# Mutating an antibody Fv against a YcfA family protein

The target is a YcfA family protein from Bacteria candidate phyla, possibly just one domain of it.

Target sequence (residues written without a prefix): MKLPPSAKNITARRLISALKRDGFHLTTGRRGVLLFRHPDGRKVEVHFHHSGQTFPPKTLKAMIEDAAWTIEDLKRLKLIP

Starting Fv (heavy chain H: and light chain L:, each numbered sequentially): VH: QVQLQESGPGLVAPSQSLSITCTVSGFSLTEVFINWVRQPPGKGLEWLGMILNNDKTRYNSALKSRLSISKDNSKSQVFLKMNSLHTDDTARYYCARLERLILLYWGQGTTLTVSS VL: DIVLTQSPASLSASVGETVTITCRASGNIDTYLAWYQQKQGKSPQLLVYYASNLADGVPSRFSGSGSGTQYSLKINSLQPEDFGSYYCQHFYNLPWTFGGGTKLEIK

Structure prediction before any mutation:
């Protein structure tokens, strides 16, 4: 999947909020590492130091792929315009 | 129109392999999760597994060693393969599109008989 | 794996009667439960999702309820088209499992 340039602006706060809105539940968390699980078996690990942080492109792409999000999902979840 | 239609061999001998095709229309396989469910004659429903929009798969652990789900997005086809068939695998096999955790759209199903 | 136990396994009733089918889960499924109707020779069709929400086009004589491990489907004033099989299904975690079914027959 090719991410649009606007995706680089996704913060940890927005990503975590989007995961929750899309039905993921936090199941395990230590400082800076959260594991989200979905009833359909999807899992997303979010590694961050603070909520305003963005992510390196490879890291962001991996989390989006683990969430199985399409470009349309990113728009629906208000992660890109 | 959202449509799913299963096709398969109908009759297969024990120990052989099964391949069933789910052909879809009205949507793209890159946007949805497709599930497989079976129903033995006169019995209830069993979830077999799913393939996600990004080709990742999830399987019912009871059948995981024998199941493989794949797809071809350009042909709008999803494939269920099962090895080492038993007579207990005799069932009607359905594909279904997942809609926010709900199996909302189902194919008509195709019957597999595993018999000598 | 969460096991769903439906009861009764079969039920005879007359047109106009009210029937209730139950579904008990072996662990908490937190309203992550659907009900399906299946007419003979047909695929399952969704009736209720998240325990109590009617699917589009389902008559209001159907209602679902429950929480935790105990769930019910109620059919008021049975119509001829309501006869068939009914299944509950949970989607709380994988694997998703179905109840054993309830066959509703005309008396």
């Amino acid at each position: 999947m090719k991410l649009p340039p606007s995706a680089k602006n996704i913060t940890a706060r927005r990503l975590i909020s989007a995961l929750k809105r899309d039905g993921f539940h936090l199941t395990t968390g230590r400082r800076g590492v959260l594991l989200f699980r979905h009833p359909d078996g999807r899992k997303v690990e979010v590694h961050f130091h603070h909520s305003g942080q963005t992510f390196p492109p490879k890291t962001l792409k991996a989390m989006i792929e683990d969430a199985a999000w399409t470009i349309e999902d990113l728009k629906r979840l208000k992660l890109i315009p | 129109q959202v449509q799913l239609q299963e096709s398969g061999p109908g009759l297969v001998a024990p120990s052989q392999s099964l391949s069933i095709t789910c052909t879809v229309s009205g949507f793209s396989l890159t946007e949805v999760f497709i599930n497989w469910v079976r129903q033995p004659p006169g019995k209830g429903l069993e979830w077999l597994g799913m393939i996600l929009n990004n080709d990742k798969t999830r399987y019912n652990s009871a059948l995981k060693s024998r199941l493989s789900i794949s797809k071809d997005n350009s042909k709008s086809q999803v494939f269920l393969k099962m090895n080492s068939l038993h007579t207990d695998d005799t069932a009607r096999y359905y594909c279904a599109r997942l809609e926010r955790l709900i199996l909302l759209y189902w194919g008509q199903g195709t019957t597999l008989t595993v018999s000598s | 794996d969460i096991v769903l136990t439906q009861s009764p396994a079969s039920l005879s009733a007359s047109v106009g009667e009210t029937v209730t089918i139950t579904c008990r889960a072996s662990g908490n499924i937190d309203t992550y439960l659907a009900w399906y109707q299946q007419k003979q020779g047909k695929s399952p069709q969704l009736l209720v999702y998240y325990a109590s929400n009617l699917a589009d086009g389902v008559p209001s004589r159907f209602s679902g309820s429950g929480s935790g491990t105990q769930y019910s489907l109620k059919i008021n004033s049975l119509q001829p088209e309501d006869f068939g099989s009914y299944y509950c299904q949970h989607f709380y975690n994988l694997p998703w499992t179905f109840g054993g079914g309830t066959k509703l027959e005309i008396k």

Every structure and outcome here comes from a model's prediction, and none has been measured.

## Round 1: H:R58Y

H:R58, in CDR-H2, hydrogen-bonds to the backbone of target G41. Here's how the H:R58Y variant fares: it is predicted to bind much worse than the starting design, which remains the running best.

The tyrosine keeps that hydrogen bond and also packs against G41, but H:K56 loses its salt bridge to D66. A rigid ring here may shift the fit enough to break the nearby ion pair.

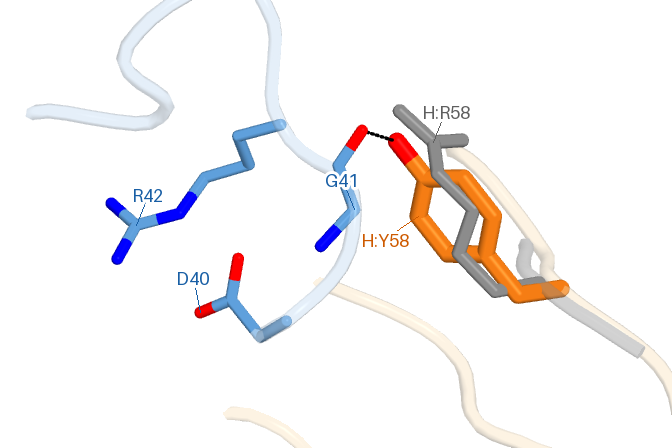
H:R58Y beside target D40, G41 and R42, with the old side chain gray, the new one orange and target residues blue. Each close-up shows one of several predicted models, with close polar atoms joined by dashes; the text follows the consensus of the predictions, so the two can differ.

## Round 2: H:F33Y + H:N53R

H:F33, in CDR-H1, lies against R42 and A68, while H:N53, in CDR-H2, hydrogen-bonds to the A68 backbone. The predicted affinity of this pair trails far behind that of the running best.

The model cannot place the variant with confidence, so there are no new contacts to read. An added hydroxyl or a long, charged arginine could crowd the area around A68, but we can't separate their effects.

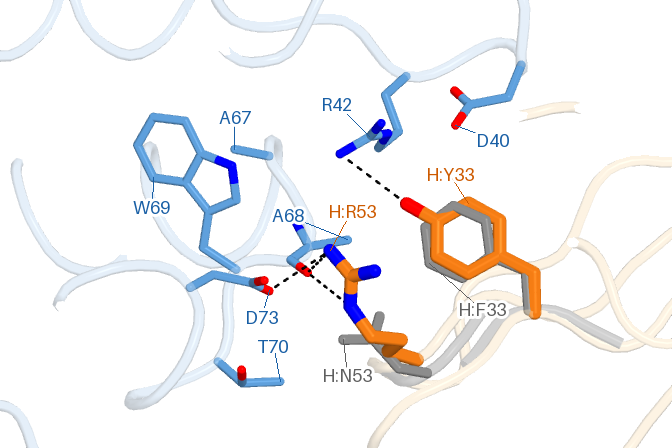
H:F33Y + H:N53R, with target R42, A68, T70 and their neighbors.

## Round 3: H:N53L + L:Y92F

H:N53 supplies the bond to the A68 backbone, and L:Y92, in CDR-L3, only grazes P39. When you put H:N53L + L:Y92F into the binder, predicted affinity falls sharply.

No reliable pose emerges. Leucine is close to asparagine in size but has no side-chain hydrogen-bonding group, which makes it the natural suspect, although the light-chain mutation may contribute.

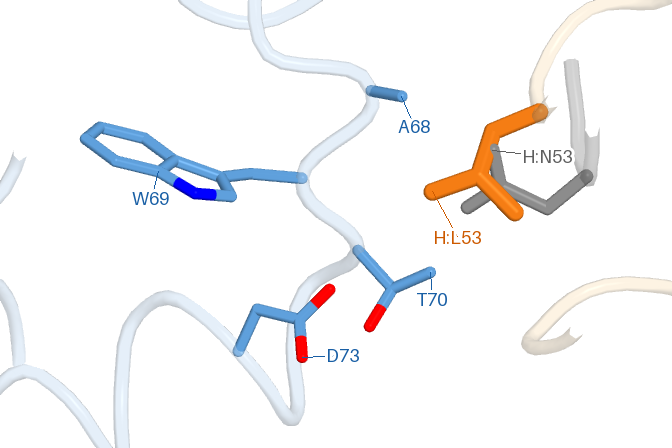
H:N53L near target A68, W69, T70 and D73, with the variant laid onto the earlier design's pose.

## Round 4: H:N54P + H:L101I

H:N54, in CDR-H2, hydrogen-bonds to the backbone of the helical residue E65 and rests against A68. H:L101, in CDR-H3, covers H38, P39 and D40 of the target. As for H:N54P + H:L101I, the variant is expected to bind far more loosely.

Its placement is uncertain. Proline removes the amide and constrains the loop, while isoleucine moves the branch point closer to the backbone. Either could spoil the fit.

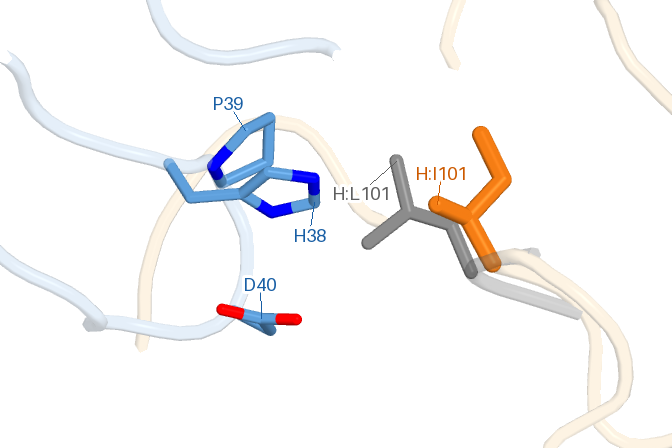
H:L101I with target H38, P39 and D40, the variant overlaid on the earlier design's pose.

## Round 5: H:L101Y + L:Y92I

H:L101 sits across the target's H38–D40 stretch, and L:Y92 brushes P39. The story with H:L101Y + L:Y92I is that it binds worse in the prediction.

H:Y101 packs against target H38 but gives up P39 and D40, while L:I92 stays as peripheral as its predecessor. A flat ring may follow this turn less well than leucine does, though the paired mutation leaves that unproven.

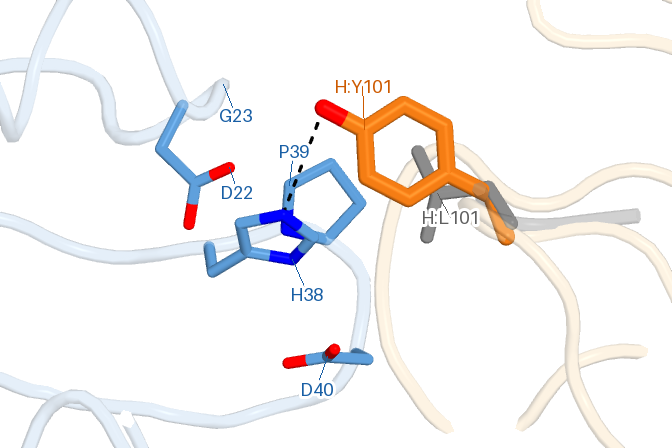
H:L101Y with target H38, P39 and D40, along with D22 and G23.

## Round 6: H:F33I + L:F91L

H:F33 leans on R42 and A68, and L:F91, in CDR-L3, makes only glancing contact with P39. The computed affinity conferred by H:F33I + L:F91L is far below that of the running best.

The model finds no convincing pose. Isoleucine keeps position H:33 hydrophobic but lacks the broad face that can lie against an arginine. This round alone cannot say which mutation is responsible.

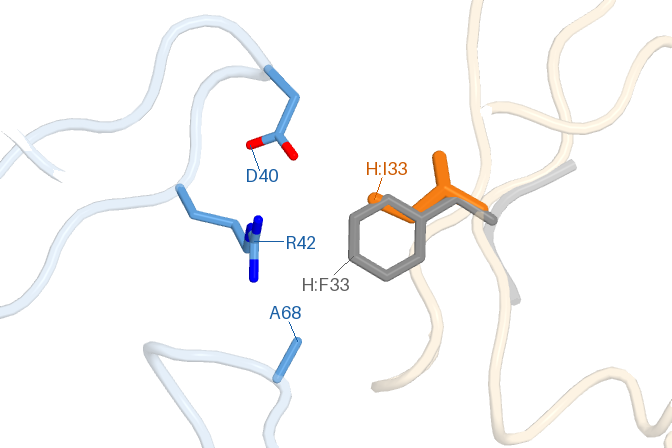
H:F33I near target D40, R42 and A68, with the variant placed on the earlier design's pose.

## Round 7: H:F33Q

This time the phenylalanine against R42 and A68 changes alone. Put H:F33Q into the binder and the predicted affinity drops steeply.

The pose is again unreliable, and here a single mutation accounts for it. Glutamine is polar and flexible, so it probably cannot replace the ring's packing. With the tyrosine and isoleucine variants, this suggests a preference for phenylalanine itself.

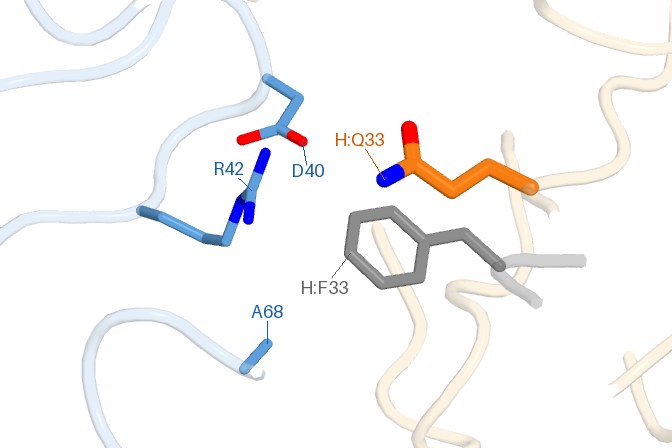
H:F33Q with target D40, R42 and A68.

## Round 8: L:L94F

L:L94, in CDR-L3, nestles against D40 and G41. With L:L94F, the binder is modelled to hold the target much more loosely.

No trustworthy complex comes out. Glycine has no side chain, so the leucine is packing close to target backbone, and a larger, stiffer ring may not fit there.

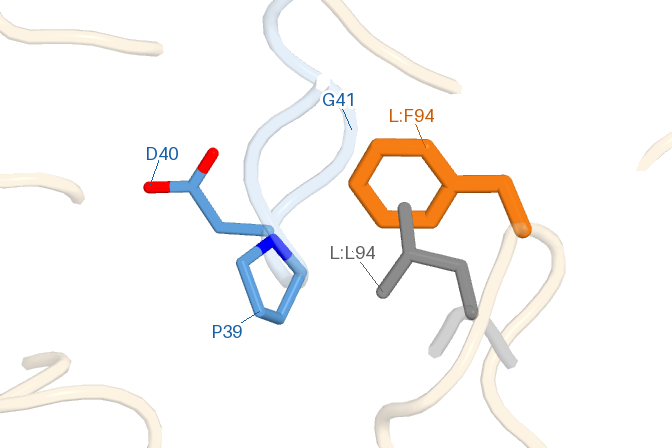
L:L94F beside target P39, D40 and G41.

## Round 9: H:R58N + L:Y92Q

H:R58 reaches the G41 backbone, while L:Y92 sits at the edge of P39. Here's where H:R58N + L:Y92Q lands: it is predicted to bind better. It becomes the running best, and both mutations carry forward.

H:N58 hydrogen-bonds to the backbone of D40 instead, and L:Q92 still only skims P39. A short amide may suit this turn better than a long arginine or the tyrosine of round 1. The visible change is at H:58, but neither mutation is tested alone.

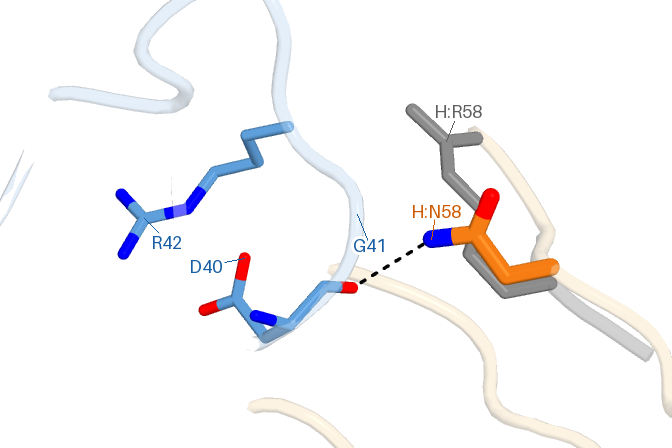
H:R58N with target D40, G41 and R42.

## Round 10: H:K56T

H:K56, in CDR-H2, forms a salt bridge with D66 on the target helix. The affinity expected from H:K56T falls well short of that of the running best.

Threonine makes no consistent contact with the target, presumably because it has neither the reach nor the charge. The same bridge disappears in round 1, so two different mutations link its loss to a large predicted penalty.

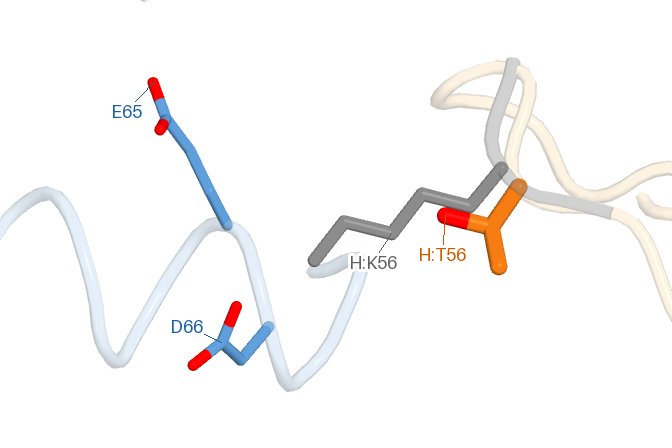
H:K56T near target E65 and D66.

## Round 11: H:N53D + H:N54I

These adjacent asparagines hydrogen-bond to the backbones of A68 and E65, respectively. When H:N53D + H:N54I goes into the binder, computed affinity falls a long way.

The model cannot settle on a pose. Neither new side chain can normally donate a hydrogen bond, and aspartate adds negative charge near an already acidic patch. Both explanations are plausible, and the pair doesn't distinguish them.

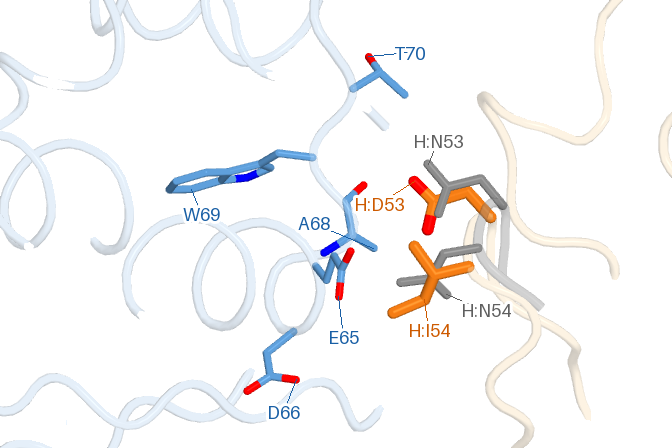
H:N53D + H:N54I near target E65, D66 and A68, with the variant superimposed on the earlier design's pose.

## Round 12: L:F91L

L:F91 has just a light touch on P39. Regarding L:F91L on its own, the variant is predicted to bind more tightly. It becomes the running best, keeping the round 9 mutations.

L:L91 is still marginal to P39, and H:L101 actually stops packing on D40, so the contacts don't explain the gain. Perhaps the smaller side chain lets neighboring loops settle differently. The result also points to H:F33I as the likely problem in round 6, although the background has since changed.

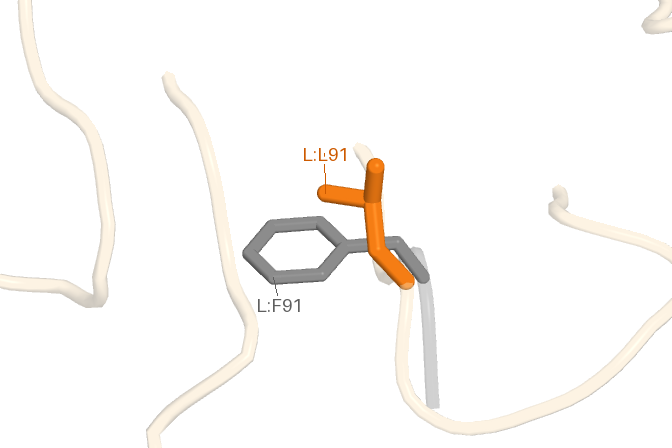
L:F91L, with no target residue close enough to be drawn.

## Round 13: H:T30S + H:L52T

H:T30, in CDR-H1, grazes T70, and H:L52, in CDR-H2, packs against R42. The upshot for H:T30S + H:L52T is much worse predicted binding.

The binder adopts a different pose, in which neither new residue keeps a steady target contact. Losing the leucine's nonpolar surface against R42 seems the likelier cause, but H:T30S cannot be excluded.

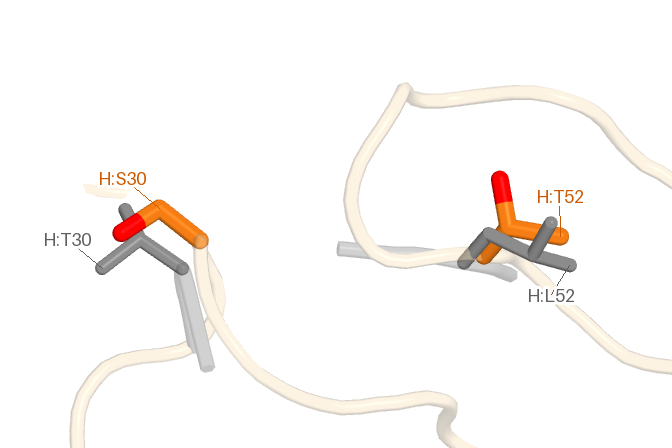
H:T30S + H:L52T, with the old binder laid onto the new pose and no target residue near enough to draw.

## Round 14: H:N53D + L:L94Q

H:N53 bonds to the A68 backbone, and L:L94 lies against D40 and G41. The modelled affinity of H:N53D + L:L94Q trails that of the running best by a wide margin.

There is no dependable pose. Aspartate removes a hydrogen-bond donor, and glutamine makes a hydrophobic contact polar. Every variant altering H:N53 has fared badly, but always with a second mutation that could share the blame.

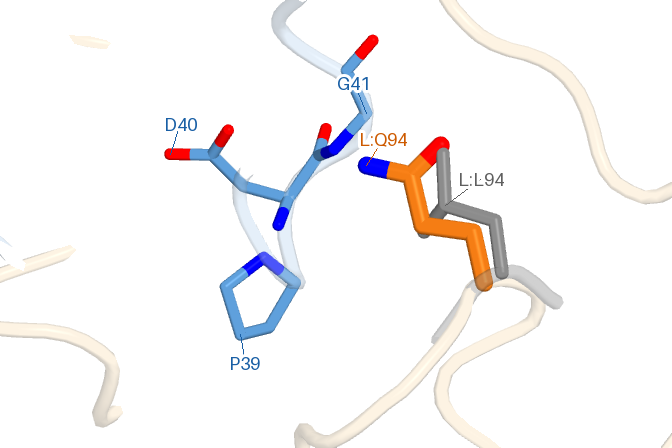
L:L94Q beside target P39, D40 and G41, with the variant laid onto the earlier design's pose.

## Round 15: H:N58Q + L:L94I

H:N58 hydrogen-bonds to the D40 backbone, next to where L:L94 packs on D40 and G41. Introduce H:N58Q + L:L94I and predicted affinity falls heavily.

H:Q58 loses the hydrogen bond and only brushes D40, while L:I94 packs on P39 instead. Both mutations preserve chemistry while altering shape, which suggests that length and branching matter at this turn, though their individual costs are unknown.

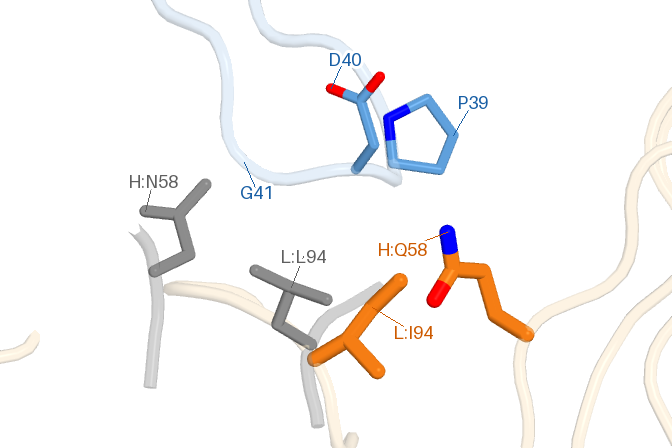
H:N58Q + L:L94I with target P39, D40 and G41.

## The final design

The best design overall comes from round 12. It carries H:R58N + L:F91L + L:Y92Q, has a confidently modelled interface, and is predicted to bind far better than the start.

Final sequence: VH: QVQLQESGPGLVAPSQSLSITCTVSGFSLTEVFINWVRQPPGKGLEWLGMILNNDKTNYNSALKSRLSISKDNSKSQVFLKMNSLHTDDTARYYCARLERLILLYWGQGTTLTVSS VL: DIVLTQSPASLSASVGETVTITCRASGNIDTYLAWYQQKQGKSPQLLVYYASNLADGVPSRFSGSGSGTQYSLKINSLQPEDFGSYYCQHLQNLPWTFGGGTKLEIK

Relative to the start, L:Y32 adds a hydrogen bond to target H25, and L:W96 adds one to the P39 backbone. H:N54 no longer packs on A68, and H:R100 sits close to the like-charged R76, a possible liability that no round probes.

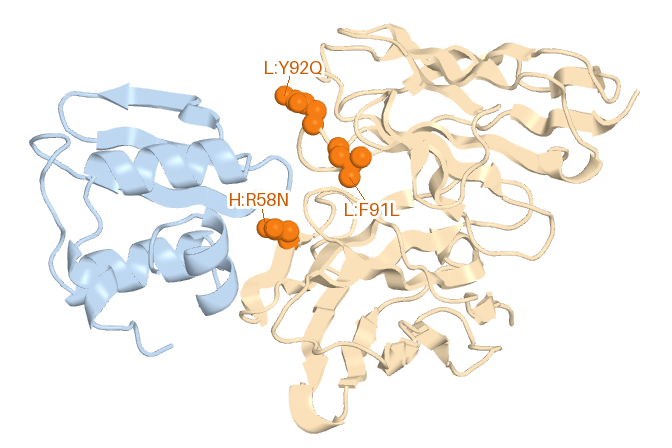
The whole final complex, with the target pale blue, the binder pale orange and side chains that differ from the start as orange spheres.

## What this target wants

Around the target's H38–G41 turn, the predictions favor closely fitted hydrophobic side chains: leucines at H:101 and L:94, supported by H:M50, L:Y32 and L:W96. They also favor a short amide at H:58, bonding to the D40 backbone, in combination with glutamine at L:92. At the marginal position L:91, leucine does better than phenylalanine.

Against R42, the preferred partners are H:F33, which also covers A68, and H:L52. Toward the helix and the following loop, the predictions favor lysine at H:56 for D66, and asparagines at H:53 and H:54 for the A68 and E65 backbones.

The clearest things to avoid, from single mutations, are glutamine in place of the H:33 ring, aromatic bulk at H:58 or L:94, and loss of the H:56 lysine. Paired mutations also caution against replacing the asparagines or reshaping the contacting leucines, even with close chemical relatives.